Mutating a helical minibinder against a bacterial OsmC family protein

The target, an OsmC family protein: MSTSTTDLARLNGIDMTALRRTIDRITADPREGQTTWSIRSVWKGGTRSDHHVESVAIGGRNIDRRFTIPIDEPRELCGTDEFANPQEYLMAALNACMMVGYSAVAGLMGITLTRLEVTTRGDIDLRGFLGIAPSVSAGYDRLSQEVRIAGSGTEEEFRRLHDIVRATSPNFFNLTRAIPVNSHLTIG

The starting binder, 67 residues long: SERERRAAELRAQLSVAADELFEARADYERAKARGPDSNPREFRRLRRRFHRARRRVGELLGQLANV

Here is the predicted structure of the unmutated complex.
Amino acid sequence: MSTSTTDLARLNGIDMTALRRTIDRITADPREGQTTWSIRSVWKGGTRSDHHVESVAIGGRNIDRRFTIPIDEPRELCGTDEFANPQEYLMAALNACMMVGYSAVAGLMGITLTRLEVTTRGDIDLRGFLGIAPSVSAGYDRLSQEVRIAGSGTEEEFRRLHDIVRATSPNFFNLTRAIPVNSHLTIG
Amino acid sequence: SERERRAAELRAQLSVAADELFEARADYERAKARGPDSNPREFRRLRRRFHRARRRVGELLGQLANV
């Protein structure tokens, strides 16, 4: 059984030649690495909302993407239980962002992954959200995370991979630093 | 700036190291597909070259992430 050069250049489901070419392109022209993301969300009554992906820009080019993300709450929180809730999406967005980092960076390191699982946990006391206990935080005081990984790397290489991902993952950054949110209200 | 110069130096080294890793991995995988026992000395040599190249790229990526 022979393996083509293209097959040998693919690791963890990622075309490594294409990835390296993209890195070179962005290195030569940083404008190629600029991305803009936008979501417009519409209330559908109760705890239901739909979230429409709007214009996405990558490398200065607008990309037409047409995804709608439905969100609700569990019945215990007055929802319909039809869709995942905001906390579940927040954790999924953190985990998924880090997993792209693990798979791509492992590929750049020549490591094949056979297992990658990320579990994030946190507690929220709803008294903070509901405003009925002023001393209770509205959100998490901390998040805990467990990463389970296996593959062709050594323990040292997997620890280095983990450090690189934590240093470069956008959503790890977004959840471990205070990010200014400029919120403006229009009534009517 | 010094940060920018260091990053550029690391990227240049990484480009060279990545080319070596790509070639070393391809050679190692082909030897593995043929069967390690068909030429055990060559197989071990190719494995060592691949692992050395992998370590080098990993070190450079780690340094670049912390510039």

The site combined hydrophobic target residues, including L8, L11, M109 and I164, with charged ones such as R20 and E157. The binder's first helix lay along the target's N-terminal region, with binder R11 against target T27 and binder D19 paired with target R20. Its second helix reached target E157 and I164. All structures and binding outcomes here came from a prediction model, and none was tested in an assay. Every mutation was made in the binder, starting from the parent sequence, the best design up to that point.

1. The first variant combined L21->I, F50->L and R54->H. L21 had rested on target M109, and F50 had grazed target G110. R54 had touched target M109, hydrogen-bonded to the target's S152 backbone and formed a salt bridge with its E157. The variant was inferior by the score, and the model could not place it reliably. Histidine, shorter and mostly neutral, may have failed to replace arginine's bonds.

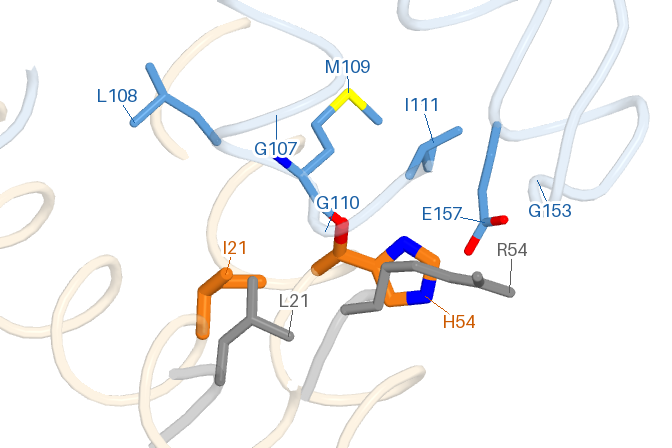
R54->H and L21->I near target M109, G110 and E157, with old side chains gray, new ones orange and target residues blue. Dashes in these pictures mark polar contacts in a single prediction; the text goes by what most predictions agree on, which may be fewer bonds.

2. Next came R25->T and L61->M. R25 had hydrogen-bonded to the backbone of target L8 and leaned on target L11, while L61 had brushed target V105, L108, M109 and I164. The pair was expected to hurt, leaving the binding geometry uncertain. Threonine was probably too short to reach that backbone, though either mutation could have been responsible.

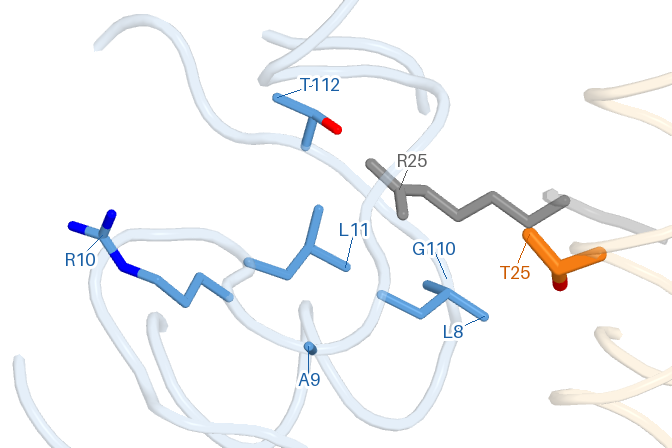
R25->T beside target L8, A9 and L11.

3. This variant carried E29->L, G62->E and A65->V. E29 had lain against target L8, and A65 against target I164, which G62 had only skimmed. It outperformed by a wide margin in silico and became the parent sequence. L29 kept the contact with target L8, E62 formed a salt bridge with target R160 despite the like-charged D163 nearby, and V65 covered target I164 and T168. Binder F22 also traded target A9 for R20 and L108. Better hydrophobic matching and the new charge pair plausibly both contributed.

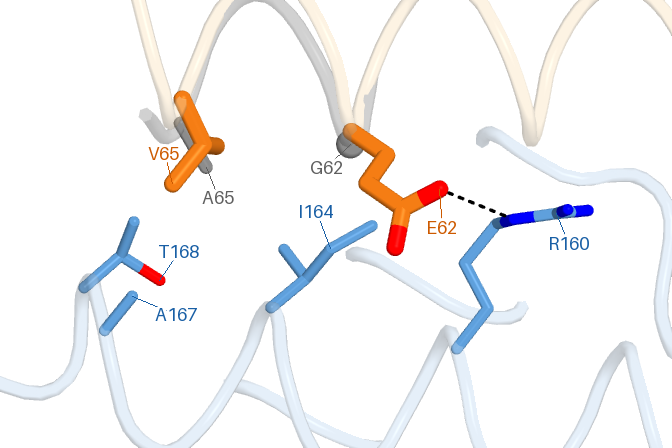
A65->V and G62->E facing target R160, I164 and T168.

4. G58->N added a side chain where glycine had lightly touched target M109 and R160. This was predicted to weaken binding greatly, and no dependable arrangement emerged. The helix probably sat too close to the target there to admit asparagine.

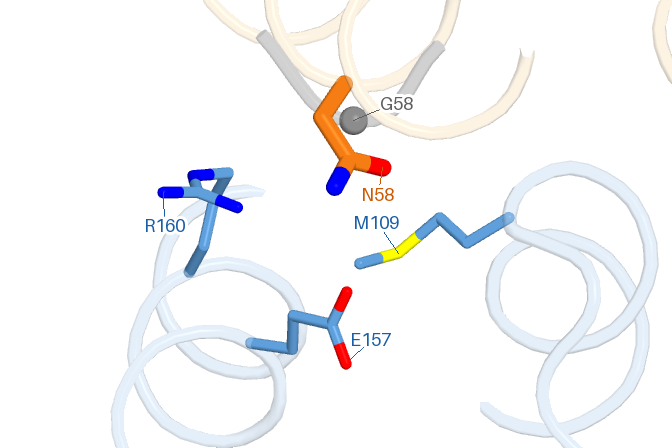
G58->N among target M109, E157 and R160.

5. R54->L replaced the arginine that now touched target I111 and still bonded to target S152 and E157. The variant was far less likely to bind, by the model, which found no settled position for it. Leucine can form neither side-chain bond, so hydrophobic bulk apparently could not substitute for them.

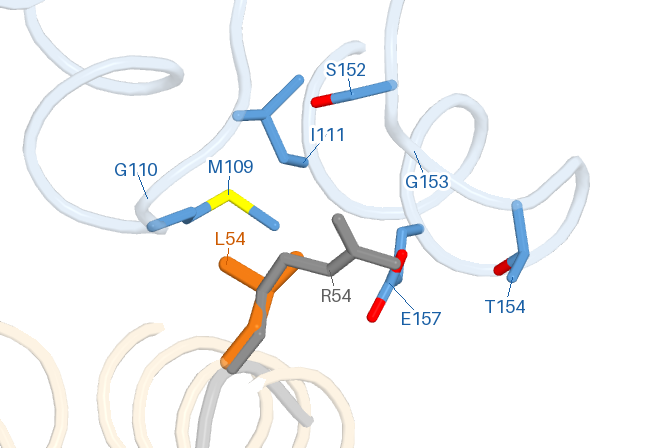
R54->L laid onto the parent's pose, near target I111, S152 and E157.

6. A18->E and V57->Q were combined with R54->H. A18 had grazed target R20, V57 had grazed target L108 and M109, and R54 had bonded to target S152 and E157. The result was far inferior by the score, with no trustworthy complex. Losing R54 might alone have explained this, so little could be learned about the other positions.

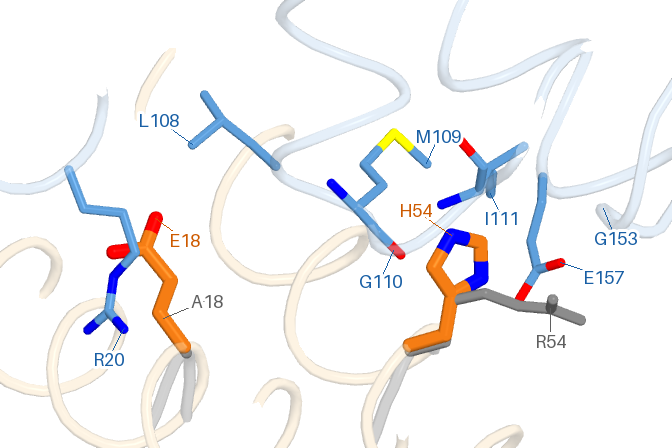
R54->H and A18->E laid onto the parent's pose, near target R20, M109 and E157.

7. A18->R and R54->E altered the light contact with target R20 and the salt bridge with target E157. They were expected to hurt badly, and the docking was unresolved. Each put a charge near a like one on the target, so repulsion may have compounded the loss of arginine 54.

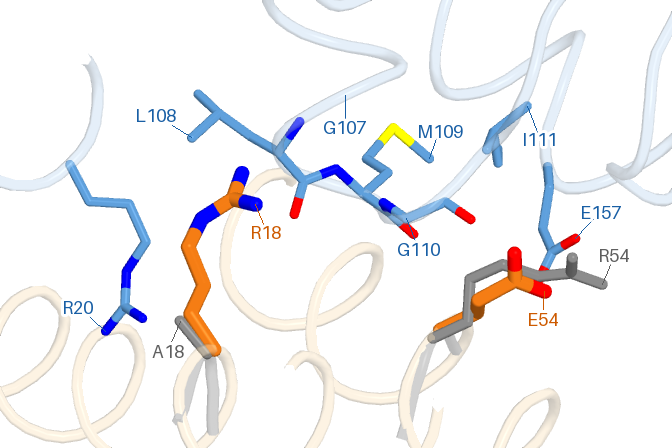
R54->E and A18->R laid onto the parent's pose, near target E157 and R20.

8. F22->V came with R25->E. F22 had nestled among target L11, M16, R20 and L108, and R25 had held the backbone of target L8. The variant underperformed severely in silico and could not be positioned with confidence. Valine presumably filled less of the hollow, and glutamate cannot donate arginine's hydrogen bond.

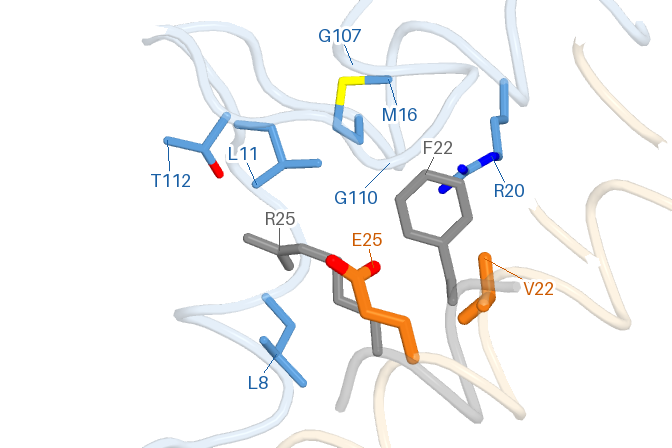
F22->V and R25->E near target L8, L11, M16 and R20.

9. R25->L and E62->Y replaced the partners of the target's L8 backbone and R160 side chain. Predicted binding weakened sharply, and the placement became doubtful. Removing polar anchors from both helices was a likely cause, although their shares could not be separated.

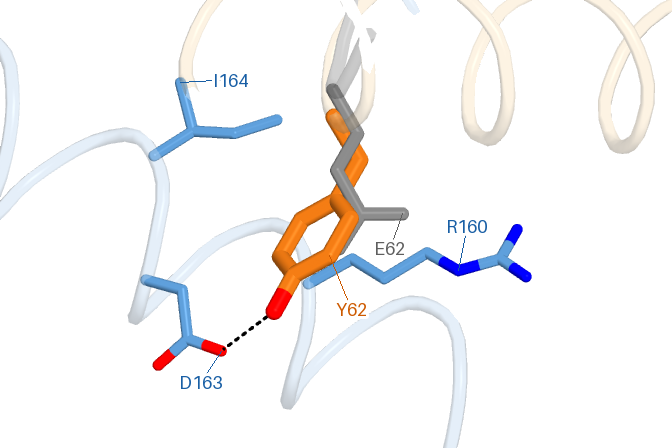
E62->Y beside target R160, D163 and I164.

10. E59->K reversed a charge that had only brushed target R160. The variant was about level by the score, and the parent sequence was kept. Lysine made the same glancing contact, suggesting that charge mattered little at this edge.

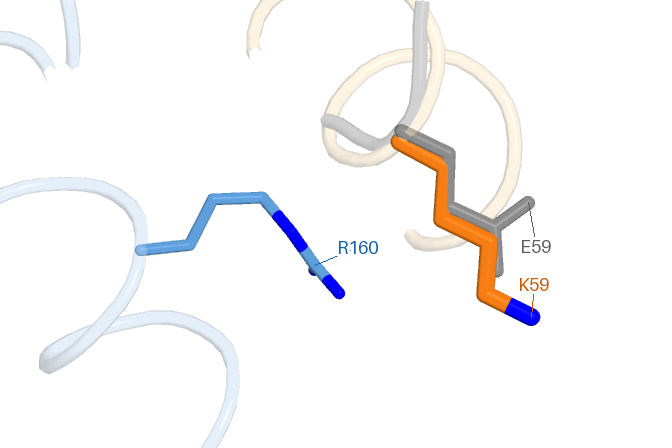
E59->K next to target R160.

11. F22->E, L61->A and E62->F were tried together. F22 had filled the hollow by target L11 and M16, L61 had rested on target M109, and E62 had paired with target R160. By the model, binding was much less likely, and no convincing complex formed. A charge in a greasy hollow, reduced packing and a lost salt bridge could each have contributed.

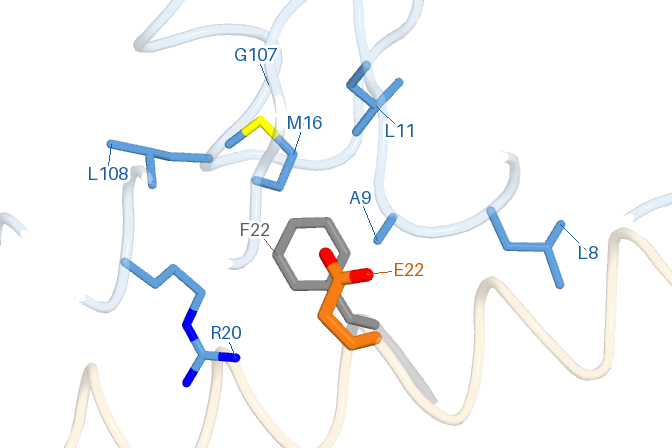
F22->E laid onto the parent's pose, among target L11, M16, R20 and L108.

12. L21->N, E59->V and E62->S changed the residue lying on target M109, the one skimming target R160, and R160's salt-bridge partner. The variant underperformed in silico. N21 hydrogen-bonded to the backbone of target M109, V59 still skimmed target R160, and S62 touched target R160 and I164. Binder F22 left target L108 for A9. The new contacts apparently did not repay the lost charge pair and leucine packing.

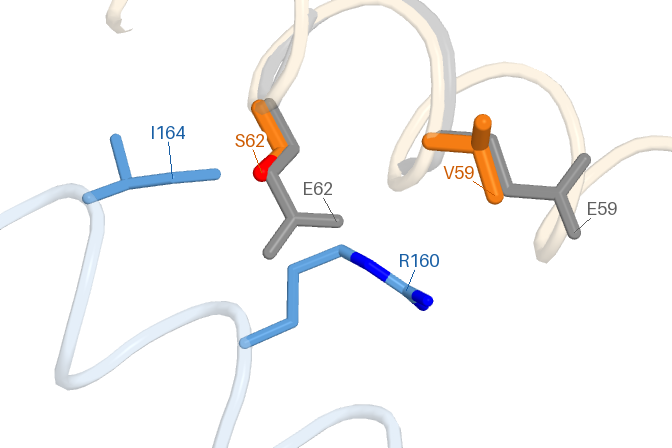
E62->S and E59->V near target R160 and I164.

13. A18->W was paired with E59->K, at positions that had made only faint contact with target R20 and R160, respectively. The pair was predicted to strengthen binding and was carried forward. W18 spread across target R20, I23 and L108 and hydrogen-bonded to the L108 backbone, while K59 stayed peripheral. Since E59->K alone had been neutral, the gain probably came from tryptophan, whose broad ring also carries a hydrogen-bond donor.

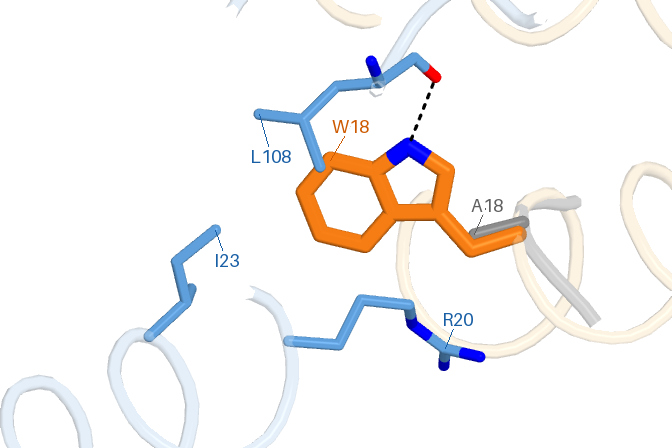
A18->W against target R20, I23 and L108.

14. Then came L21->Y and A33->M. L21 had sat against target M109 and G110, and A33 against target M1. The variant was markedly inferior by the score, with no reliable binding mode. Tyrosine may have crowded the target backbone, though methionine's part was unknown.

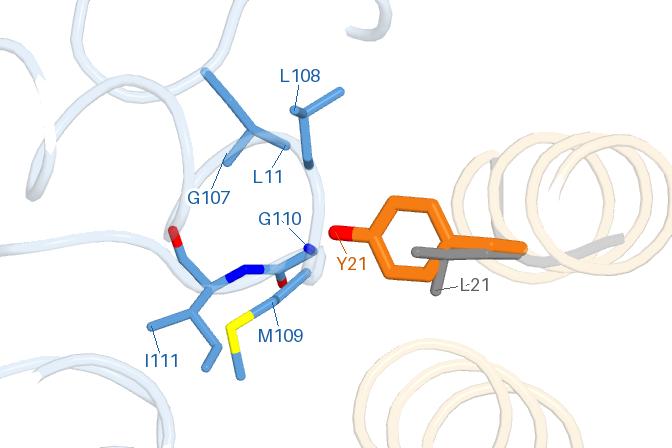
L21->Y laid onto the parent's pose, near target L108, M109 and G110.

15. F22->V was combined with K59->D. F22 had contacted target L11, M16 and R20, and K59 had grazed target R160. The mutations were expected to hurt greatly. D59 gained a salt bridge with target R160, but V22 kept only a slight touch on target R20. With position 59 having tolerated either charge, the vacated hollow was the likelier cause.

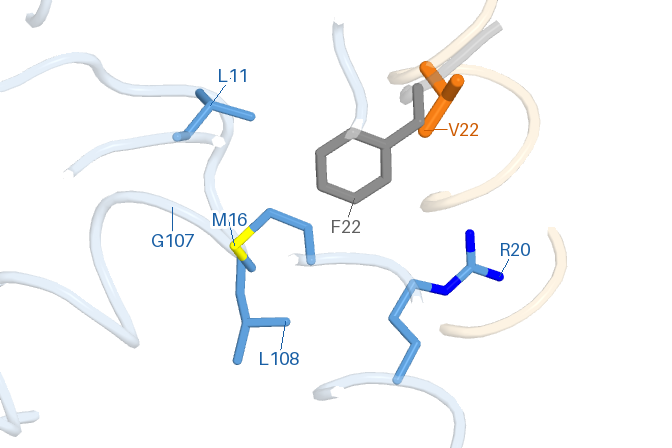
F22->V facing target L11, M16 and R20.

16. L21->F stood alone, replacing the leucine against target M109 and G110. It underperformed heavily in silico, and its position on the target was indeterminate. As with tyrosine, a rigid ring probably fitted this spot poorly.

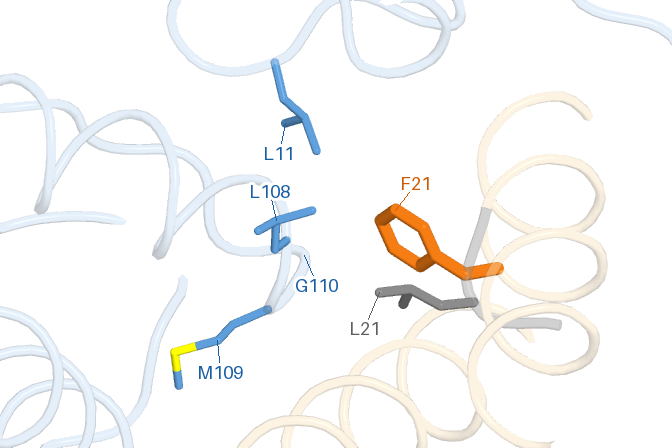
L21->F beside target L11, M109 and G110.

17. H51->L changed a second-helix residue that had made no lasting contact with the target. The variant was superior by the score and became the parent sequence. L51 made no steady contact either. Elsewhere, binder L21 lost its contact with target M109, and binder E62 was no longer close to target D163. These shifts did not clearly explain the gain, though leucine may have stabilized the helix.

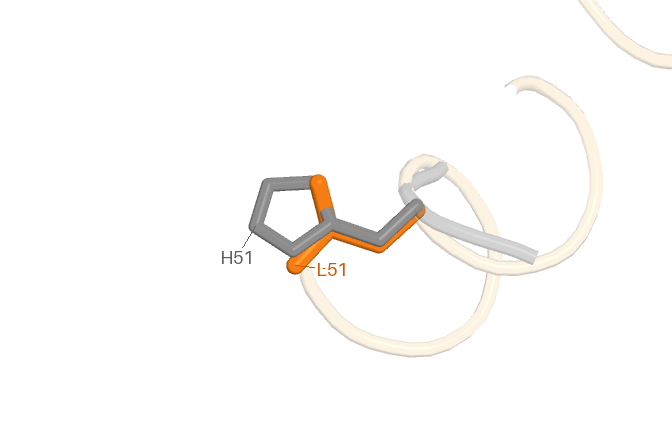
H51->L, with no target residue near enough to be drawn.

The best design overall carried A18->W, E29->L, H51->L, E59->K, G62->E and A65->V. It was far superior to the start by the score, with a confidently modelled interface.

Its sequence: SERERRAAELRAQLSVAWDELFEARADYLRAKARGPDSNPREFRRLRRRFLRARRRVGKLLEQLVNV

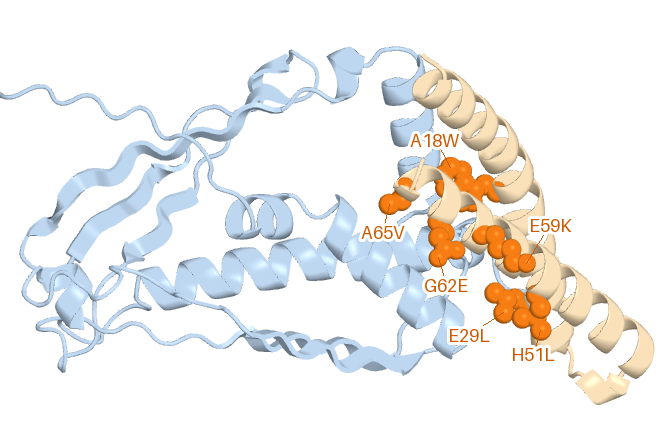
The final complex, with the target pale blue, the binder pale orange and the side chains that differ from the start as orange spheres.

For this target, the predictions favored large aromatics on the binder's first helix: tryptophan at 18 against target R20, I23 and L108, and phenylalanine at 22 among target L11, M16, R20 and L108. On the second helix they favored arginine at 54, bonded to target S152 and E157. Arginine at 25, holding the backbone of target L8, also appeared important, though it was never changed alone. Leucine at 29 on target L8, glutamate at 62 opposite target R160 and valine at 65 on target I164 and T168 were favored as a group, and leucine at 51 helped away from the interface. Binder R11, S15 and D19 met target T27 and R20 but went untested, while position 59 accepted either charge.

The predictions argued against replacing R54, shrinking or charging F22, putting an aromatic ring at 21, and enlarging G58, at least to asparagine.